# A nanobody against holo-[acyl-carrier-protein] synthase

A cysteine lay on a strand of the target, holo-[acyl-carrier-protein] synthase from Pseudomonadota, beside a helix bearing both charged residues and leucines. This strand and helix formed the site for a 113-residue nanobody. All structures and outcomes below were predicted by a structural model, and none was verified by measurement.

Target sequence: MIYAIGHDIVENRRIEHMLSRYGNRSLSRILTPLELELLEKRSDKIKFVAKRFAAKEAFAKACGTGLREPVLLSNISILNDELGKPFFKLAKILDEWLLTRGILRCHLSLSDERSLSSAIVIFES

Starting nanobody: DVQLVESGGGLVQPGGSLRLSCAASESSSDFSVAAWYRQGPGEQRELVAVILISGSLKYADSVKGRFTISRDNAKNMVYLLMSNLRPEDTAVYYCNRSVTGPWGQGTQVTVSS

Backbone model:
């Protein structure tokens, strides 16, 4: 059963402006250390960041809480499997919070175009 | 991915007891959060019991006082001790530790007179 859905769209230039104004250190406000390691291997760094920001915002929308403890950017990582499919890796406190609310699984889909990145998150119960 | 293997199910009479076990394929698996779910015939999967990170335990109202969830960190095992079983407890039981990752095959519990 679908428990909740979250969707978010991020303008890629928003990430460009953030990097231009505040430098690479601003990335740690969006990305976890694990994601920062993955970023170093990417050719399109802007889209990488934009998609993850969209994914985390969509996640928060699916939670219905916004970005507030334990639903924090630092508690959410987006990784890729061997086929390149994105999936969530969550801090245990966030896993606990979701499990106790009756959420059994979460799903992620990412898309991007020249100017936009988007994410859809589905919680299954 | 870590595989979870549930065991200990079976056929039991009303009022009987069973102990379910959950093992992970990796000895380093993180069970700091662990839960049992069940799915009855034609039903959705529901939470039965959970161990929180704090060590606190929570139970569904339907099983409170009858079921006990526990964890053995040395063996990296999670258990569900079920007592005073009822026909409505008939289900496939699954353990879980995350909203991500694959489900195990589960273990069937059948309570019938």
């Amino acid at each position: 059963m679908i428990y909740a859905i979250g969707h978010d769209i991020v303008e890629n230039r928003r990430i460009e402006h953030m990097l231009s104004r505040y430098g690479n250190r601003s990335l740690s406000r969006i990305l976890t250390p694990l994601e920062l390691e993955l970023l170093e291997k990417r050719s399109d760094k802007i889209k990488f960041v934009a998609k993850r920001f969209a994914a985390k915002e969509a996640f928060a929308k699916a939670c219905g809480t916004g970005l507030r403890e334990p639903v924090l950017l630092s508690n959410i990582s987006i990784l890729n499997d061997e086929l390149g499919k994105p999936f969530f890796k969550l801090a245990k406190i966030l896993d606990e919070w979701l499990l106790t609310r009756g959420i059994l699984r979460c799903h992620l889909s990412l898309s991007d175009e020249r100017s936009l990145s988007s994410a859809i998150v589905i919680f299954e119960s | 991915d870590v595989q979870l293997v549930e065991s200990g199910g079976g056929l039991v009479q009303p009022g009987g007891s069973l102990r379910l076990s959950c093992a992970a394929s990796e000895s380093s698996s993180d069970f700091s959060v662990a839960a049992w779910y069940r799915q009855g015939p034609g039903e959705q999967r529901e939470l039965v019991a959970v161990i929180l990170i704090s060590g606190s335990l929570k139970y569904a109202d339907s099983v409170k006082g009858r079921f006990t969830i526990s964890r053995d960190n040395a063996k990296n095992m999670v258990y569900l001790l079920m007592s005073n079983l009822r026909p409505e407890d008939t289900a496939v039981y699954y353990c879980n530790r995350s909203v991500t990752g694959p489900w195990g095959q589960g273990t069937q519990v059948t309570v019938s007179s």

Numbering runs sequentially along each chain and follows no antibody scheme. At the start, the nanobody's CDR3 made a backbone hydrogen bond with that cysteine, C106, and reached the target's F88, D95 and R105. CDR1 and CDR2 met the target's helix around K92 and E96, while framework residues rested on its L104 and R105. Each design was made from, and compared with, the best one so far, called the parent.

## 1. L52D and G101S

The nanobody's L52, in CDR2, lay against the target's E96, and the backbone of G101, in CDR3, hydrogen-bonded to the target's R105. With both replaced, the design was expected to be a much weaker binder. It could not be placed reliably on the target. Aspartate may have been repelled by E96, or serine may have strained the loop, but the pair could not be judged separately.

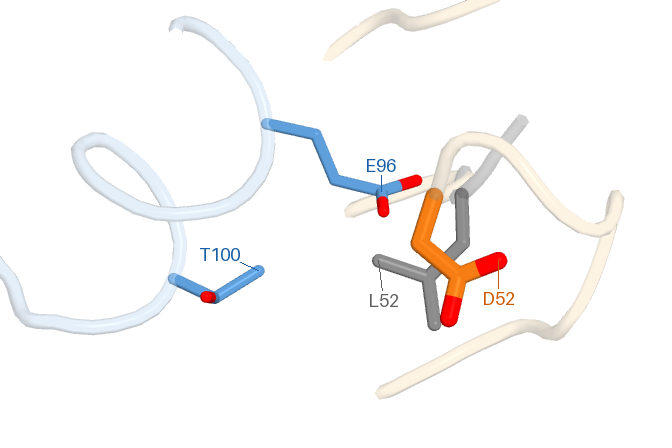
L52D near the target's E96 and T100, overlaid on the parent's pose, with the old side chain gray, the new one orange and target residues blue. Each close-up shows one of several predicted models, with close polar atoms joined by dashes; a bond that most other predictions lack is treated as absent in the text.

## 2. T100V

In CDR3, T100 touched the target's F88. Replacing it with valine was expected to enhance affinity, and this design became the parent. Valine kept the contact, and the backbone of the neighboring P102 gained a hydrogen bond to the target's R105. Exchanging a hydroxyl for a methyl may have settled the loop in this particular background.

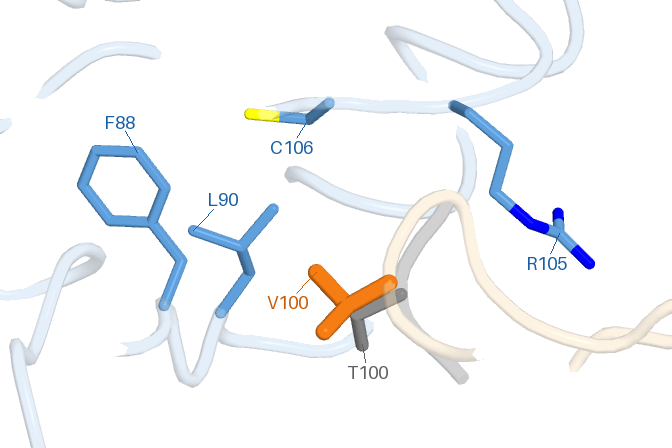
T100V with the target's F88, L90, R105 and C106.

## 3. S32N

S32, in CDR1, only grazed the target's K92. The predicted effect of asparagine here was strongly negative. No dependable binding geometry emerged, so there were no contacts to explain why this parent responded so badly to a modest increase in size.

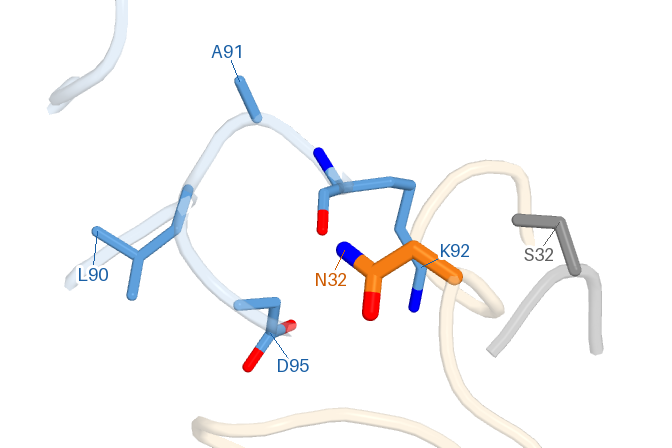
S32N overlaid on the parent's pose, near the target's L90, K92 and D95.

## 4. S98R

The nanobody's S98, in CDR3, hydrogen-bonded to the target's D95 and, through its backbone, to R105. Arginine was expected to reduce affinity sharply. The nanobody's position became uncertain. Although arginine can pair with aspartate, it was probably too long for a place where serine made a short-range bond.

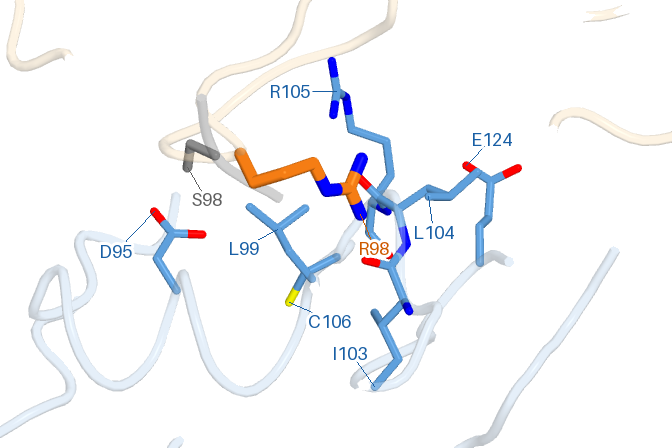
S98R overlaid on the parent's pose, near the target's D95, L99 and R105.

## 5. V99I

The nanobody's V99, also in CDR3, nestled among the target's L98, L99, I103, L104, R105 and C106, while its backbone bonded to D95 and C106. The isoleucine design was expected to be a far weaker binder.

Isoleucine kept both backbone bonds and reached the target's L90, but left L104 and R105. The nanobody's N96, R97 and S98 each lost a hydrogen bond, and gains elsewhere, including a salt bridge from its D30 to the target's K92, did not compensate. One extra carbon apparently displaced the surrounding loop.

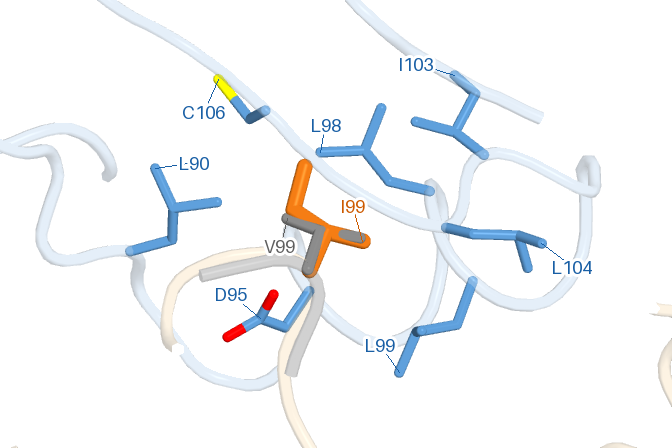
V99I among the target's L90, L98, L99, I103 and C106.

## 6. N96F

At the base of CDR3, N96 hydrogen-bonded to the target's R105. The predicted effect of phenylalanine was positive, and the design became the new parent.

The ring gave up that bond and lay across the target's L99 and L104. The nanobody's A35 and L47 also met L99, although its V99 no longer did, and its R45 bonded to the backbone of the target's S125. Covering two leucines was probably worth more than the lost polar contact.

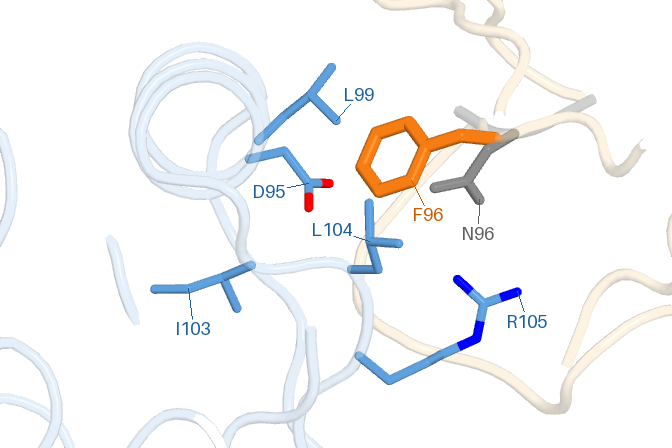
N96F with the target's L99, L104 and R105.

## 7. A35L and L52M

A35, in CDR1, touched the target's L99, and L52, in CDR2, touched its E96. Together, these replacements were expected to reduce affinity greatly.

The nanobody shifted. Its L35 still met the target's L99, but M52 merely brushed the target's T100, and the framework contacts of R45 with the S125 backbone and L47 with L99 were lost. Added bulk at 35 may have pushed the partners out of register, though methionine could also have been responsible.

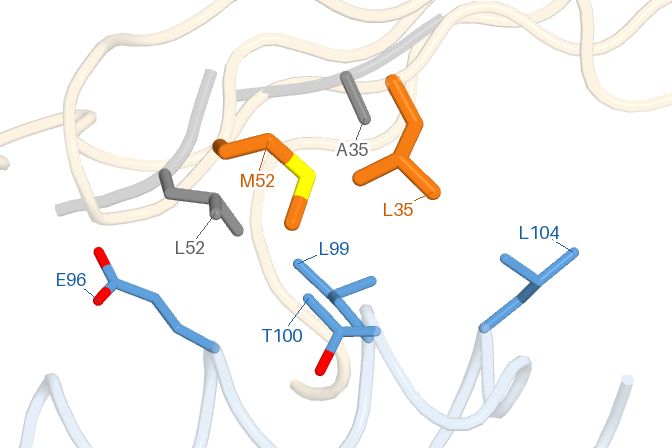
A35L and L52M with the target's E96, L99, T100 and L104.

## 8. V99W

The nanobody's V99 still sat against the target's L98 and the stretch from I103 to C106. With tryptophan there, the design was expected to be a much weaker binder. No credible arrangement of the complex was found. A pocket that accepted isoleucine poorly was unlikely to have room for an indole ring.

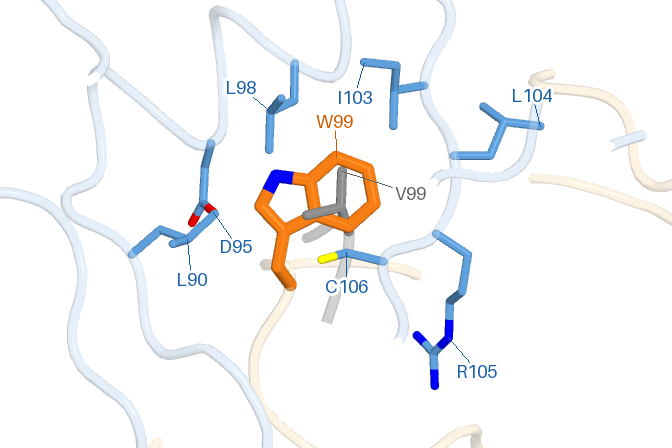
V99W with the target's L98, I103, L104 and C106.

## 9. S32N and V100T

The nanobody's S32 barely reached the target's K92, while its V100 rested on the target's F88 and L90. This pair of replacements was expected to enhance affinity, and both were carried forward.

N32 lay against the target's K92 and D95 and hydrogen-bonded to D95 and the L90 backbone. The restored threonine kept valine's contacts and added a bond to the F88 backbone. The nanobody's R45 formed a salt bridge with the target's E124, though it also approached the like-charged R105. The new polar bonds plausibly helped, but either replacement could have supplied the gain.

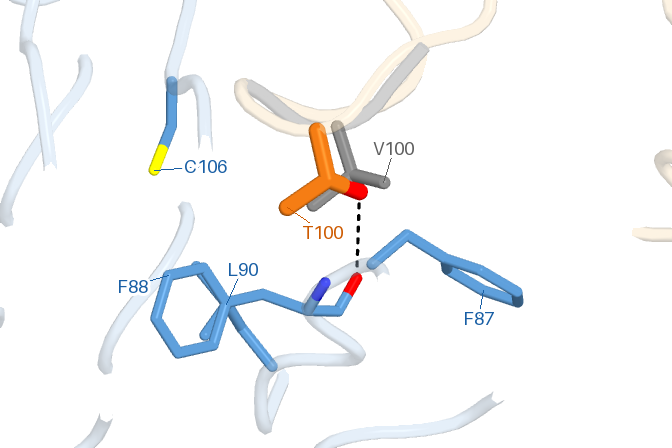
V100T with the target's F88, L90 and C106.

## 10. T100V

The nanobody's T100 now touched the target's F88 and L90 and bonded to the F88 backbone. Returning to valine was expected to leave affinity about the same, so the parent kept threonine.

Valine lost the hydrogen bond but preserved the packing, which pointed to S32N as the source of the preceding gain. This design also differed from design 3 only by N96F, suggesting that asparagine helped once phenylalanine had seated the nanobody. Valine's own advantage in design 2 had evidently depended on background too.

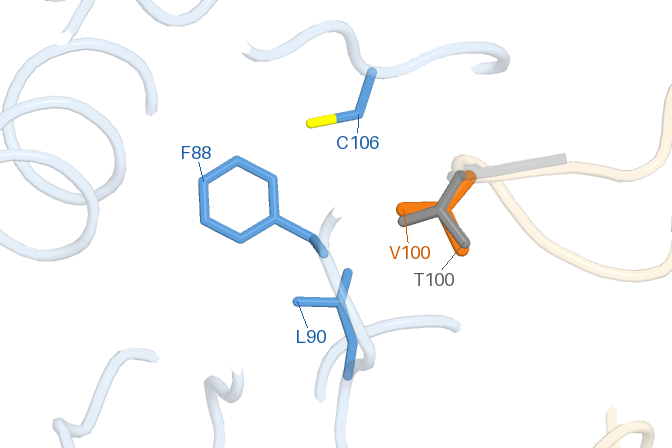
T100V with the target's F88, L90 and C106.

## 11. V99D

The nanobody's V99 filled the pocket beside the target's L98 and I103, with its backbone bonded to D95 and C106. For aspartate, the predicted effect was severely negative. The model gave no trustworthy complex. Size was an unlikely cause here; more probably, a carboxylate was costly to bury among nonpolar groups and close to the target's D95.

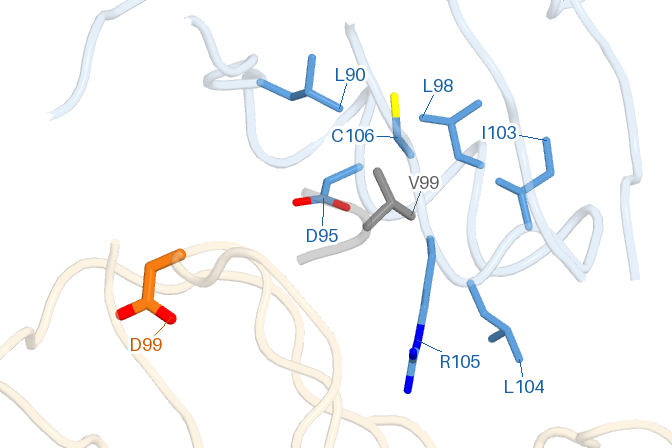
V99D overlaid on the parent's pose, among the target's D95, L98, I103 and C106.

## 12. N32Y

In CDR1, N32 bonded to the target's D95 and L90 backbone and leaned on K92. The tyrosine design was expected to be a weaker binder. The ring retained only the K92 contact, and the adjacent V33 lost touch with D95. Tyrosine's hydroxyl presumably lay too far out to reproduce the amide's bonds.

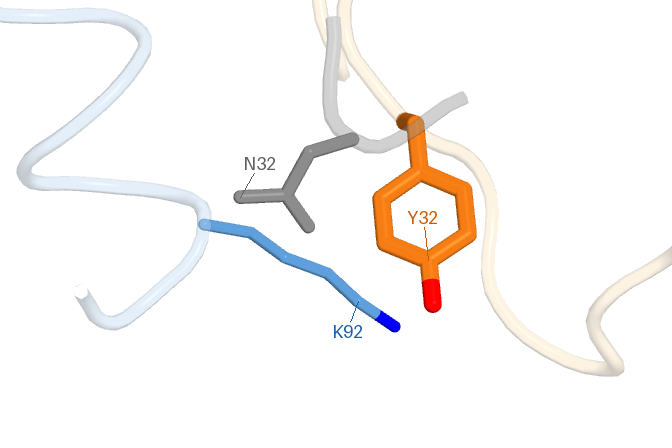
N32Y beside the target's K92, with the parent overlaid on the new pose.

## 13. N32L and S98D

The nanobody's N32 and S98 both hydrogen-bonded to the target's D95, and N32 also held the L90 backbone. Replacing both was expected to reduce affinity drastically. The binding mode was left unresolved. Leucine's side chain could offer no hydrogen bond, and aspartate would have faced a like charge, so either or both may have done the damage.

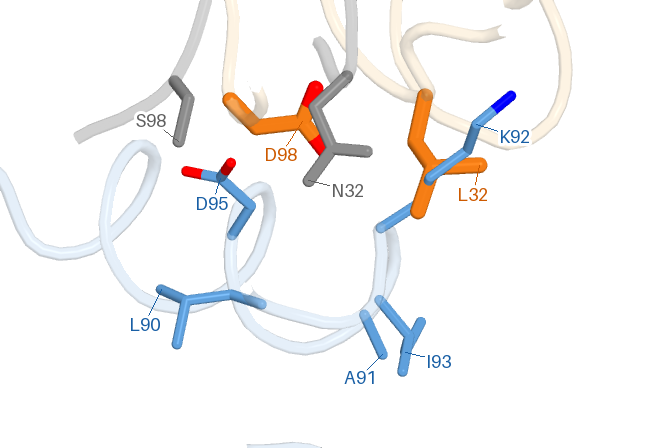
N32L and S98D overlaid on the parent's pose, near the target's L90, K92 and D95.

## 14. N32L

Here leucine alone replaced the nanobody's N32, the partner of the target's L90, K92 and D95. The predicted effect was again strongly negative.

Leucine scarcely touched K92. Farther away, the nanobody's Y37 lost a hydrogen bond to the target's R105, and its R45 lost the salt bridge with E124. Since leucine and asparagine are similar in size, the amide's polarity appeared to be what mattered. The separate effect of S98D remained unknown.

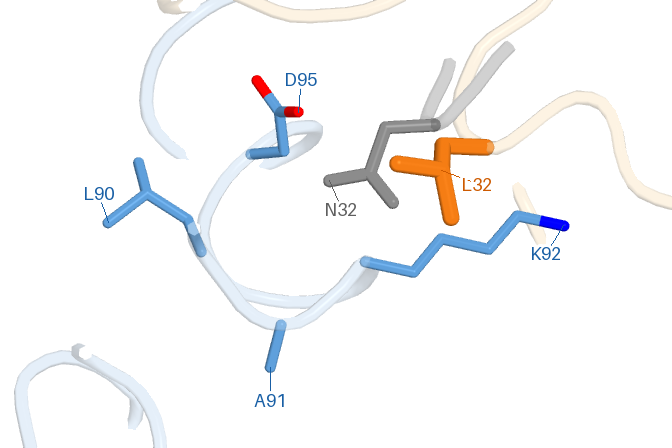
N32L with the target's L90, K92 and D95.

## 15. I53Q

In CDR2, I53 lay over the target's K92, I93 and E96, and its backbone bonded to E96. Glutamine was expected to make little difference to affinity, and the parent was retained. The I93 contact disappeared, but the others survived, suggesting that this position did not require a hydrophobic side chain.

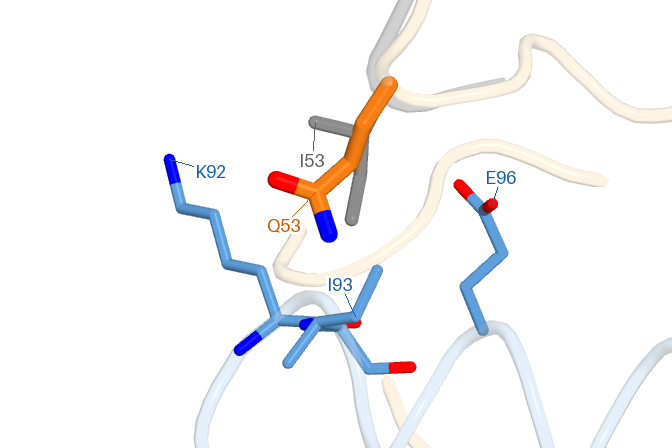
I53Q with the target's K92, I93 and E96.

## 16. I53N

The shorter asparagine next took the place of the nanobody's I53 over the target's K92, I93 and E96. The predicted effect was neutral, and isoleucine stayed. Asparagine kept the backbone bond and added hydrogen bonds to E96 and the K92 backbone, while packing only against E96. These bonds may simply have offset the lost packing and displaced water.

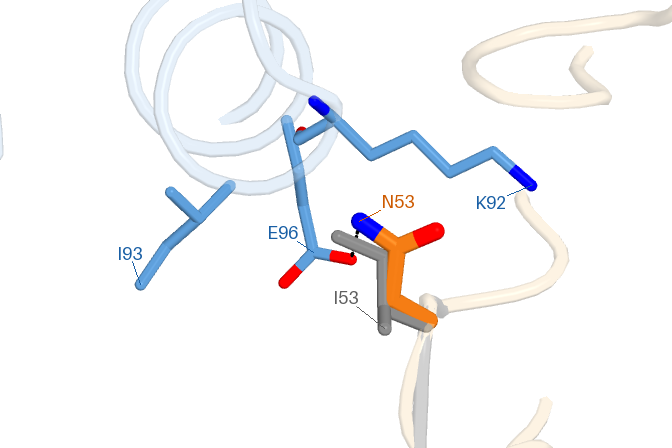
I53N with the target's K92, I93 and E96.

## 17. I53L

Leucine moved the branch point of the nanobody's I53, which covered the same three helix residues of the target. This design was expected to bind about as well as the parent and was not adopted. All the contacts persisted, including the backbone bond to E96. That bond, shared by every residue tried here, may have mattered more than the side chain.

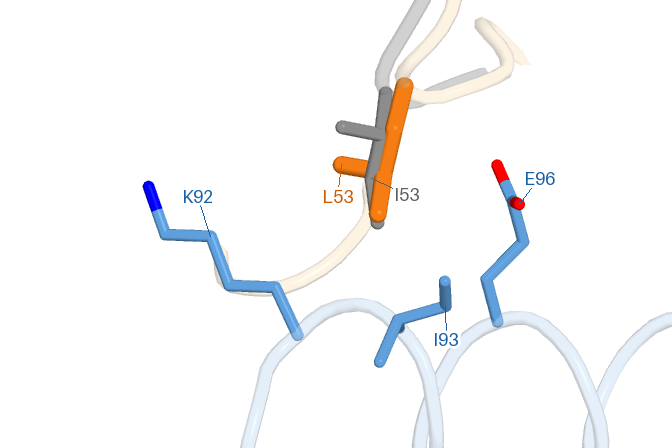
I53L with the target's K92, I93 and E96.

## 18. L52D

The nanobody's L52, resting on the target's E96, was this time replaced alone. The design was expected to be a far weaker binder.

The nanobody slid, leaving D52 in faint contact with the target's T100. Its N32 abandoned the target's D95 and L90 backbone for E96. Repulsion between D52 and E96 was a likely cause, and could also have accounted for design 1 without any contribution from G101S.

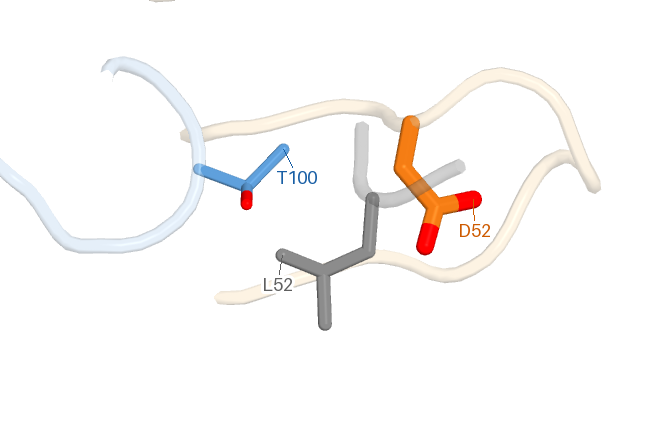
L52D near the target's T100, with the parent overlaid on the new pose.

## 19. A35P

In this parent, the nanobody's A35 only skimmed the target's L99. Proline was expected to reduce affinity substantially.

Its own contact was just as slight, but the nanobody's V33, Y37 and R45 lost interactions with the target's D95, R105 and E124, respectively. Proline lacks a backbone NH and restricts the chain, so it may have distorted the strand supporting these contacts.

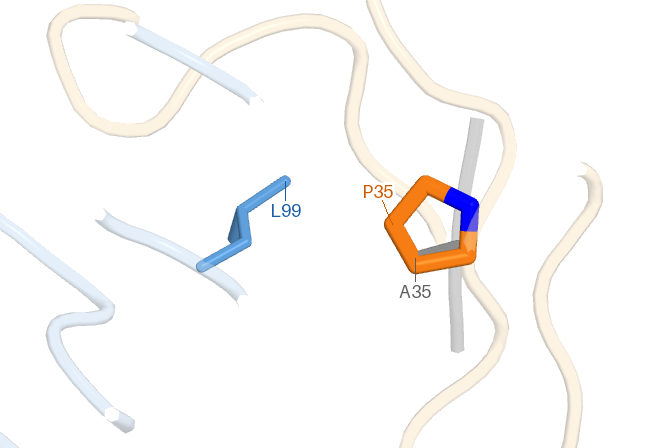
A35P beside the target's L99.

## What the target favored

Design 9 was the best overall. It differed from the start only by S32N and N96F, position 100 having returned to threonine. It was expected to be a much stronger binder than the starting nanobody, and its interface was modelled with confidence.

Final nanobody: DVQLVESGGGLVQPGGSLRLSCAASESSSDFNVAAWYRQGPGEQRELVAVILISGSLKYADSVKGRFTISRDNAKNMVYLLMSNLRPEDTAVYYCFRSVTGPWGQGTQVTVSS

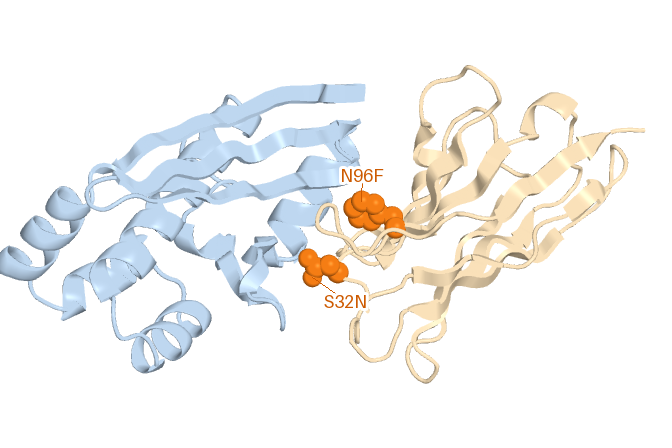
The whole final complex, with the target pale blue, the nanobody pale orange and the side chains that differ from the start as orange spheres.

The predictions favored a hydrophobic center with precisely placed polar groups around it. At nanobody position 99, valine suited the pocket by the target's L98 and I103, while its backbone bonded to D95 and C106. Phenylalanine at nanobody position 96 covered the target's L99 and L104. With that ring present, asparagine at 32 bridged the target's D95 and L90 backbone, and serine at 98 gave D95 another small partner. Leucine at 52 rested on the target's E96, and the framework's Y37 and R45 engaged its R105 and E124.

Two nanobody positions allowed latitude: 53 accepted isoleucine, leucine, glutamine or asparagine, and 100 accepted threonine or valine in the final background. The predictions disfavored larger or charged residues at 99, arginine at 98, leucine or tyrosine at 32, aspartate at 52 and proline at 35. They favored filling the nonpolar patch without crowding it, and offering the target's D95 compact, uncharged hydrogen-bond donors.